# Side-chain swaps in a minibinder against HypA

A protein surface that mixes oily side chains with charged and polar groups poses a double problem. A binder must cover the nonpolar parts closely while compensating each polar group that it deprives of water. Such a surface was examined here on the bacterial hydrogenase maturation nickel metallochaperone HypA, using a helical minibinder of 94 residues.

Target sequence: MHDIHVANKVYKLILEYAQKAKIEIVKKIEIDLGSIVEHGANISAENLEFNLKMLGRGFFPDDIQININKVTGSDWKLVSISGD

Starting binder sequence: SPLNQLPDWDAMTDDEYVLFFLRLAKREGLLPKFIRLVENELAQAREDGDPFAAELFFEQARILKKLHAGEPVAEAVRLLKRADERVEAKRKAQ

All structures and effects on binding were computed, and none was measured. Each round placed one or more swaps in the parent, the best binder up to that point.

## Tyrosine in place of Trp9

The Tyr9 variant was predicted to keep its affinity. At this binder loop position, both rings lay against the target's Asn8, suggesting that the smaller one sufficed for that contact. The starting design remained the parent.

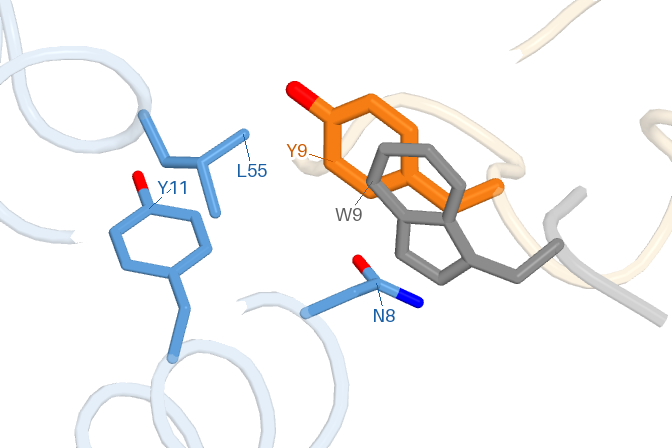
Tyrosine (orange, new) in place of Trp9 (gray, old), with target Asn8, Tyr11 and Leu55 (blue). These views use one predicted model apiece and draw its polar contacts as dashes; the description keeps to bonds found in a majority of the models.

## Glutamate in place of Arg91

This charge reversal seemed inconsequential for modelled binding. Arg91, in the binder's fourth helix, had hydrogen-bonded to the backbone of target Gly40, whereas glutamate rested on target His39. New contacts from binder Ala53 and Glu88 to target Ala41 and His39, respectively, may have offset the lost bond. The swap was not kept.

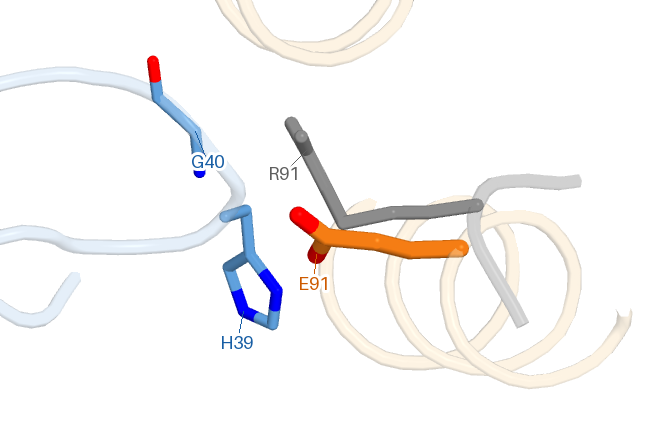
Glutamate in place of Arg91, with target His39 and Gly40.

## Tyrosine in place of Trp9, asparagine in place of Leu30 and phenylalanine in place of Gln60

This triple variant was expected to bind about as well as the parent. Asn30, in the binder's second helix, retained leucine's contacts with target Phe50 and Met54 but no longer reached target Arg57. Binder Tyr9 added target Lys12, binder Phe60 settled against target Met1, and binder Asp14 lost its hydrogen bond to target His5. Gains and losses may have cancelled, and the parent stood.

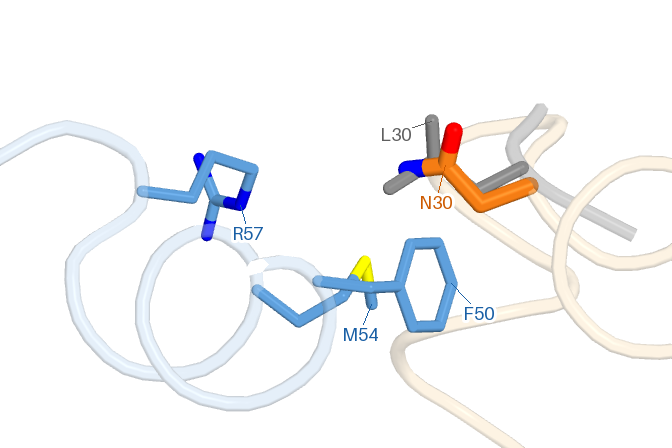
Asparagine in place of Leu30, with target Phe50, Met54 and Arg57.

## Valine in place of Leu3, glutamine in place of Asp14 and phenylalanine in place of Leu37

The target was predicted to associate far less readily with this variant than with the parent. No reliable arrangement of the complex emerged, so new contacts could not explain the loss. In the parent, Leu3 had met target Leu15 and Gln19, Asp14 had bonded to target His5, and Leu37 had lain against target Glu46 and Phe50. No single swap could be blamed, and all were discarded.

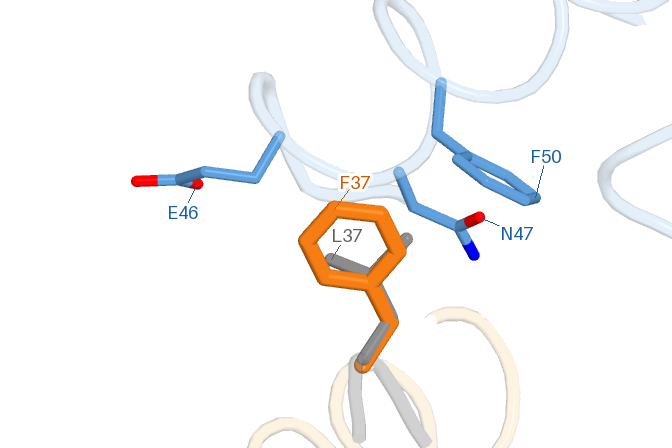
Phenylalanine in place of Leu37, with target Glu46, Asn47 and Phe50.

## Aspartate in place of Glu41

The Asp41 variant gained predicted affinity. Shortening this second-helix side chain by one methylene moved its hydrogen bond from target Ser44 to target Asn47. Binder Trp9 and Val18 picked up target Tyr11 and Ile4, respectively, while binder Pro2 left target Leu15 and binder Asp14 lost its bond to target His5. The shorter carboxylate perhaps fitted this polar patch well enough to outweigh the like charge of nearby target Asp3. This variant became the parent.

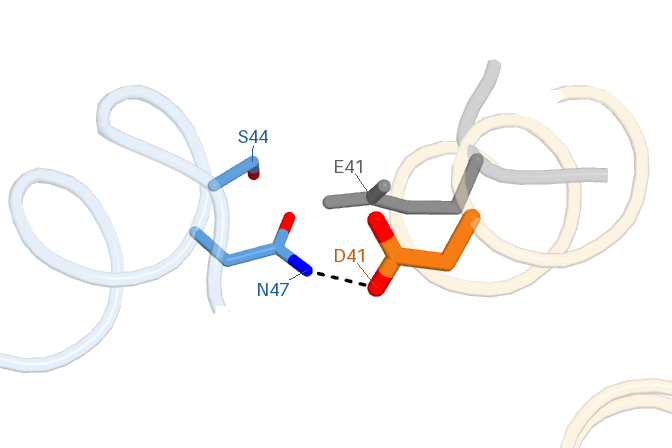
Aspartate in place of Glu41, with target Ser44 and Asn47.

## Asparagine in place of Leu3, aspartate in place of Phe21 and glutamate in place of Asp41

Together, these swaps appeared highly unfavorable to computed binding, and the binder could not be placed with confidence. Phe21, in its first helix, had nestled among target Ile4, Asn51, Met54 and Leu55. Burying a carboxylate in that largely nonpolar setting would probably be costly. However, the variant also reversed the preceding gain and removed a leucine that touched target Leu15, so the cause remained unresolved. The parent was retained.

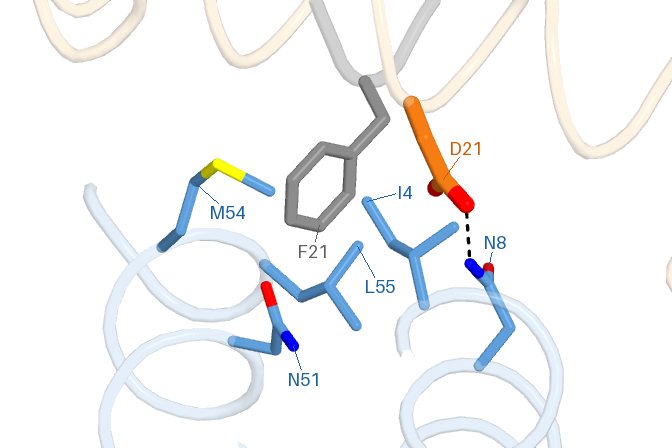
Aspartate in place of Phe21, with target Ile4, Asn8, Asn51, Met54 and Leu55.

## Tryptophan in place of Leu24

The Trp24 variant bound the target worse in the prediction. From the binder's first helix, leucine had touched target Met54, and the indole extended to target Leu55 and Arg57 as well. Yet binder Trp9, Ala25 and Leu30 lost their respective contacts with target Asn8, Met54 and Arg57. The bulky ring may have made room at the expense of other packing, and it was dropped.

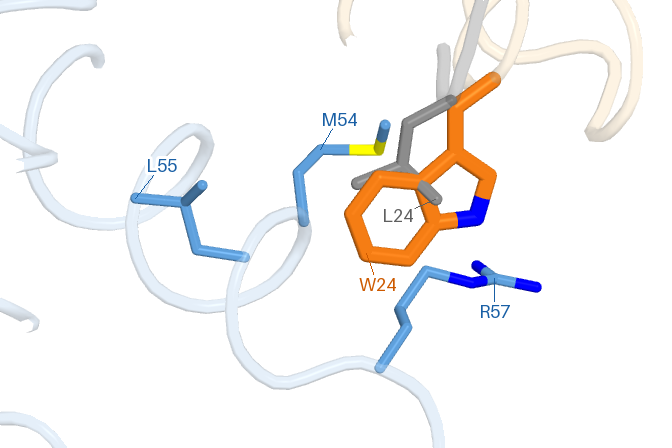
Tryptophan in place of Leu24, with target Met54, Leu55 and Arg57.

## Tyrosine in place of Lys33

The Tyr33 variant was modelled to associate with the target as readily as the parent did. Both side chains leaned from the second helix onto target Phe50, so lysine's methylenes apparently served as well as a ring. Binder Ala25 and Leu30 lost touch with target Met54 and Arg57, respectively, without evident cost, which suggested that those losses alone had not caused the tryptophan penalty. Lysine stayed.

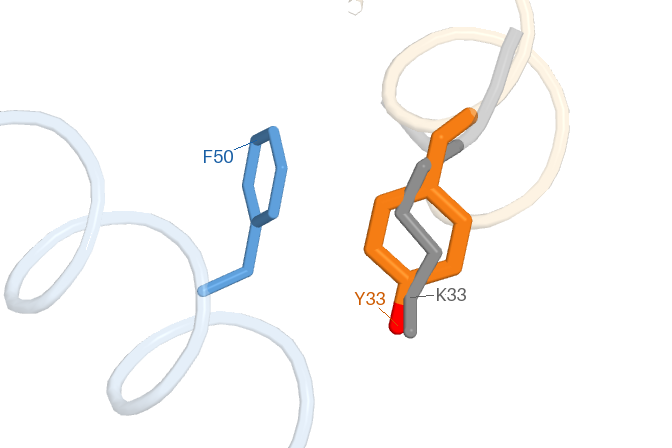
Tyrosine in place of Lys33, with target Phe50.

## Glutamine in place of Asp14

The Gln14 variant lost predicted affinity. Aspartate, in the first helix, had rested against target His5, whereas glutamine found no lasting partner, and binder Val18 also parted from target Ile4. An acidic group beside the histidine may help seat this end of the helix. Asp14 was retained.

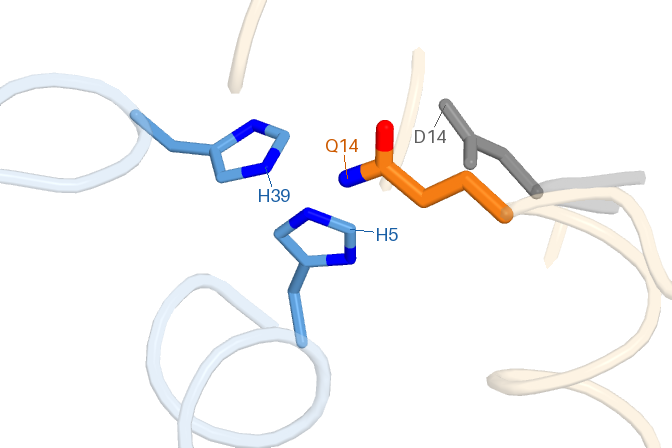
Glutamine in place of Asp14, with target His5 and His39.

## Threonine in place of Glu88

Threonine seemed to make little difference to computed binding. Both residues only grazed target His39 from the fourth helix, so there was presumably little to lose, although binder Trp9 slipped away from target Tyr11. The parent was unchanged.

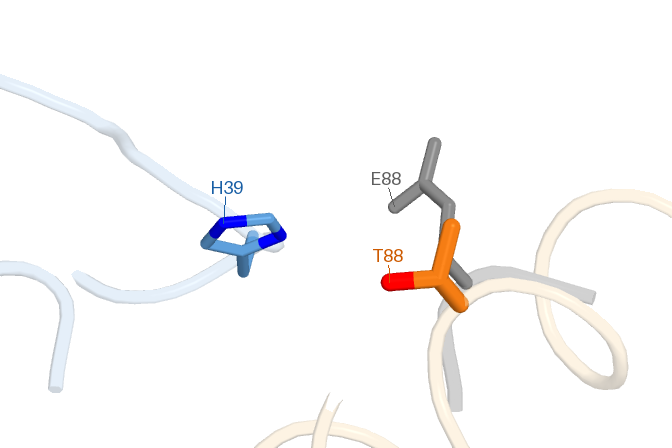
Threonine in place of Glu88, with target His39.

## Arginine in place of Phe57

The binder carrying Arg57 was predicted to bind the target far better. Phenylalanine, in the third helix, had lain against target His2 and Ala41. Arginine kept the Ala41 contact while forming a salt bridge with target Asp3 and a hydrogen bond to the backbone of target Asn42. Its long, positively charged side chain probably satisfied polar groups that a phenyl ring could not.

Elsewhere, binder Asp41 gained a hydrogen bond to target Ser44, and binder Phe34 reached target Ile4. Binder Tyr17 traded its bond to the target's Ile4 backbone for one to Asn8 and left target His5. The swap was carried forward.

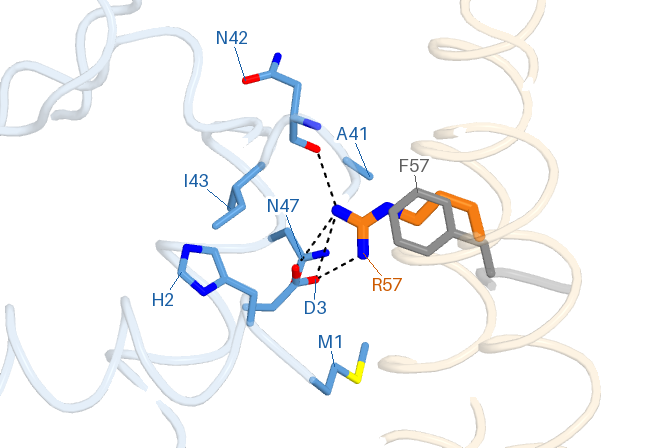
Arginine in place of binder Phe57, with target Met1, His2, Asp3, Ala41, Asn42, Ile43 and Asn47.

## Tyrosine in place of Trp9, leucine in place of Tyr17 and valine in place of Ala25

The target was expected to associate more readily with this variant than with the parent. Trp9 had by then been touching target Lys12, whereas Tyr9 lay against target Tyr11 and Leu55 and hydrogen-bonded to the latter's backbone. In the binder's first helix, Leu17 gave up the hydrogen bond to target Asn8 but touched both that residue and target Ile4. Binder Val25 added target Phe50 to alanine's contact with target Met54.

Closer nonpolar packing was a plausible explanation, though no swap could be credited separately, and Tyr9 alone had been neutral in an earlier parent. All three entered the new parent.

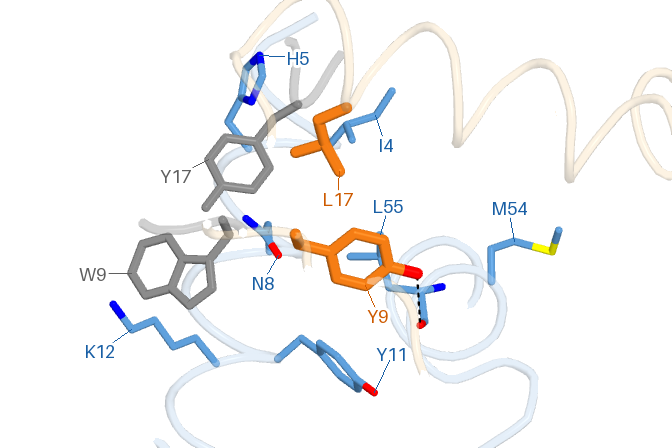
Tyrosine in place of Trp9 and leucine in place of Tyr17, with target Ile4, His5, Asn8, Tyr11, Lys12, Met54 and Leu55.

## Glutamate in place of Asp84

The Glu84 variant kept its computed affinity. The longer acid, in the fourth helix, shifted its hydrogen bond from the backbone of target Met1 to that of target His2, and binder Leu80 lost contact with Met1. One bond apparently substituted for the other, and the parent stood.

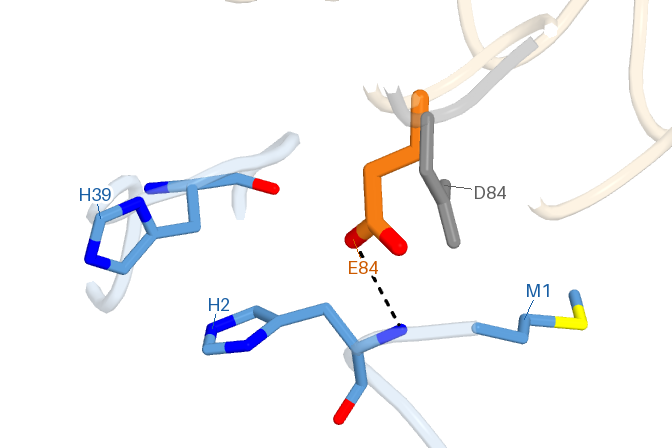
Glutamate in place of Asp84, with target Met1, His2 and His39.

## Proline in place of Leu6, glutamate in place of Asp14 and isoleucine in place of Leu37

These swaps appeared neutral for predicted binding. In the binder's loop, Pro6 kept target Phe59 and added target Leu15, while binder Ile37 added target Asn47 to the existing contacts with Glu46 and Phe50. Binder Glu14 stayed against target His5, as glutamine had not, consistent with a preference for an acid there. None was adopted.

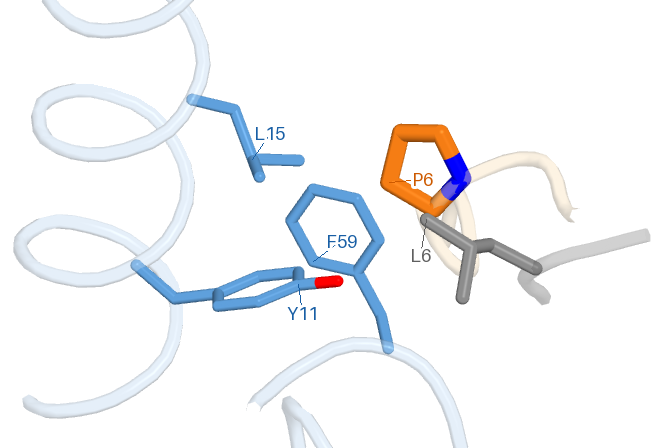
Proline in place of Leu6, with the old binder laid onto the new pose beside target Tyr11, Leu15 and Phe59.

## Histidine in place of Asp14, asparagine in place of Arg57 and lysine in place of Leu80

This variant was modelled to bind worse than the parent. Binder Asn57 only brushed target His2 and Ala41, forfeiting arginine's salt bridge and backbone hydrogen bond. Binder His14 lost the contact with target His5, although Lys80 still reached target Met1. Earlier rounds made positions 14 and 57 the likelier causes, but their shares could not be separated. The variant was set aside.

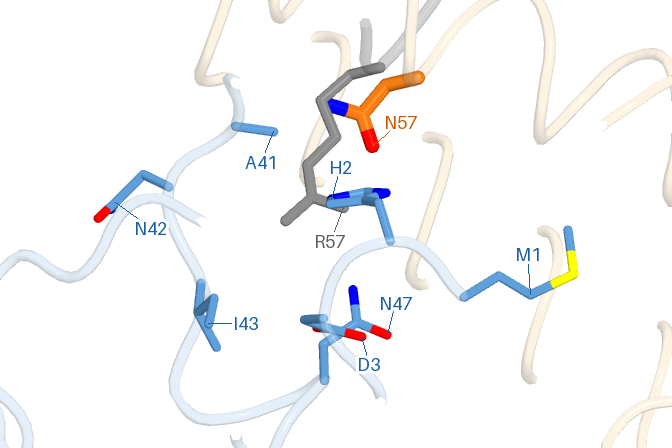
Asparagine in place of binder Arg57, with target Met1, His2, Asp3, Ala41, Asn42, Ile43 and Asn47.

## Glycine in place of Asp84

The Gly84 variant was predicted to associate as readily as the parent. Glycine lost the hydrogen bond to the backbone of target Met1 and made no persistent contact, implying that this bond contributed little, perhaps because water could replace it. The parent kept aspartate.

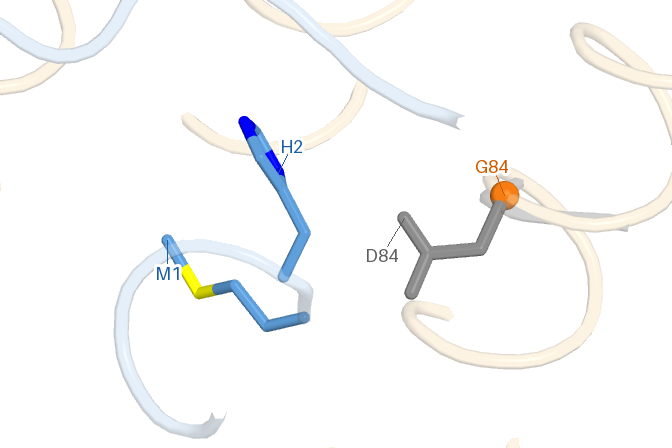
Glycine in place of Asp84, with target Met1 and His2.

## Methionine in place of Leu24

The Met24 variant held its expected affinity. Like leucine, methionine lay against target Met54 and Arg57. A flexible nonpolar chain of similar size seemed to fit where tryptophan had not, but it offered no advantage and was not kept.

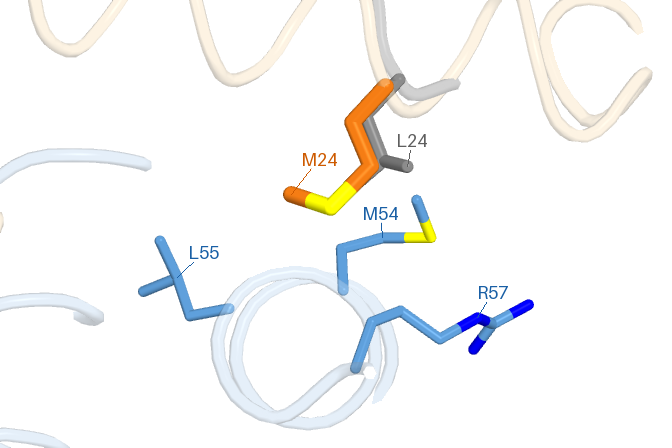
Methionine in place of Leu24, with target Met54, Leu55 and Arg57.

## Glycine in place of Ala53

This swap seemed inconsequential for modelled binding. Alanine's methyl group, in the third helix, had rested on target Ala41, whereas glycine merely skimmed target Gly40 and Ala41. That small contact appeared dispensable, and the parent was unchanged.

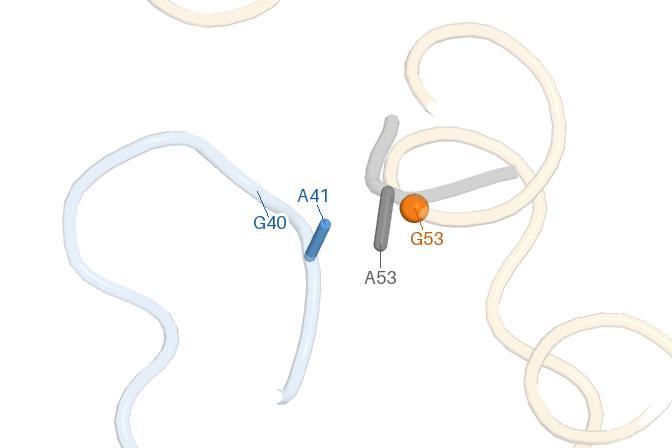
Glycine in place of Ala53, with target Gly40 and Ala41.

## Glutamine in place of Leu30, isoleucine in place of Leu37 and proline in place of Ala74

This variant was computed to bind about as well as the parent. Binder Gln30 preserved the contacts with target Phe50 and Met54, Ile37 again added target Asn47, and position 74, in the fourth helix, remained without a steady partner. A new salt bridge between binder Arg36 and target Glu46 may have been offset by the approach of binder Asp41 to target Asp3. The swaps were not retained.

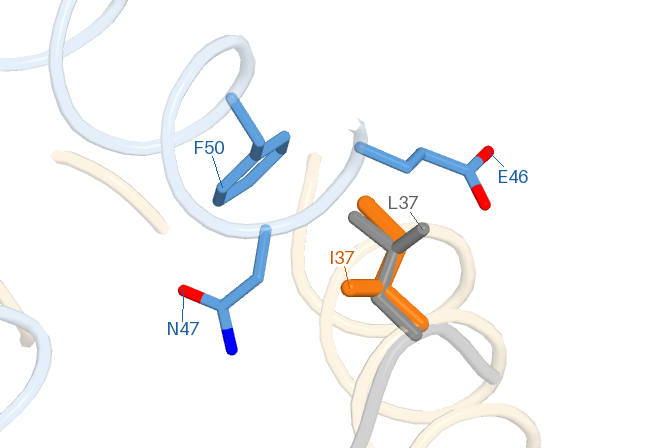
Isoleucine in place of Leu37, with target Glu46, Asn47 and Phe50.

## The resulting binder

The best design overall came from the twelfth round and differed from the start by Tyr9, Leu17, Val25, Asp41 and Arg57. It was predicted to bind far better than the starting design, and its interface was modelled with confidence.

Final binder sequence: SPLNQLPDYDAMTDDELVLFFLRLVKREGLLPKFIRLVENDLAQAREDGDPFAAELRFEQARILKKLHAGEPVAEAVRLLKRADERVEAKRKAQ

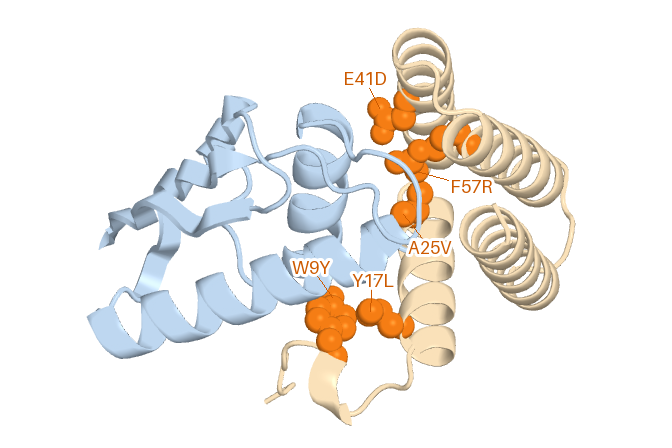
The whole final complex, with the target pale blue, the binder pale orange and side chains that differ from the start as orange spheres.

## What the predictions favored against HypA

Against the target's helices, the predictions favored a nonpolar binder face covering target Ile4, Phe50, Met54 and Leu55. Binder Phe21 lay at its center, flanked by aliphatic residues at positions 17, 18, 24 and 25, with Phe34 and Leu37 extending the cover over target Phe50. Binder Tyr9, Leu17 and Val25 were favored as a group, and position 24 suited leucine or methionine.

Against the polar patch, the clearest preferences were arginine at binder position 57, paired with target Asp3 and the Asn42 backbone, and aspartate at binder position 41, bonded to target Ser44 and Asn47. An acid at binder position 14, beside target His5, also appeared worth keeping. Binder positions 30, 33, 53, 84, 88 and 91 tolerated the swaps tried.

The predictions argued against tryptophan at binder position 24 and against removing the charge at 14 or 57. Aspartate at 21 and phenylalanine at 37 also warranted caution, although each was seen only alongside other swaps. Overall, predicted affinity depended less on reaching additional target residues than on matching each side chain's size and charge to the surface it faced.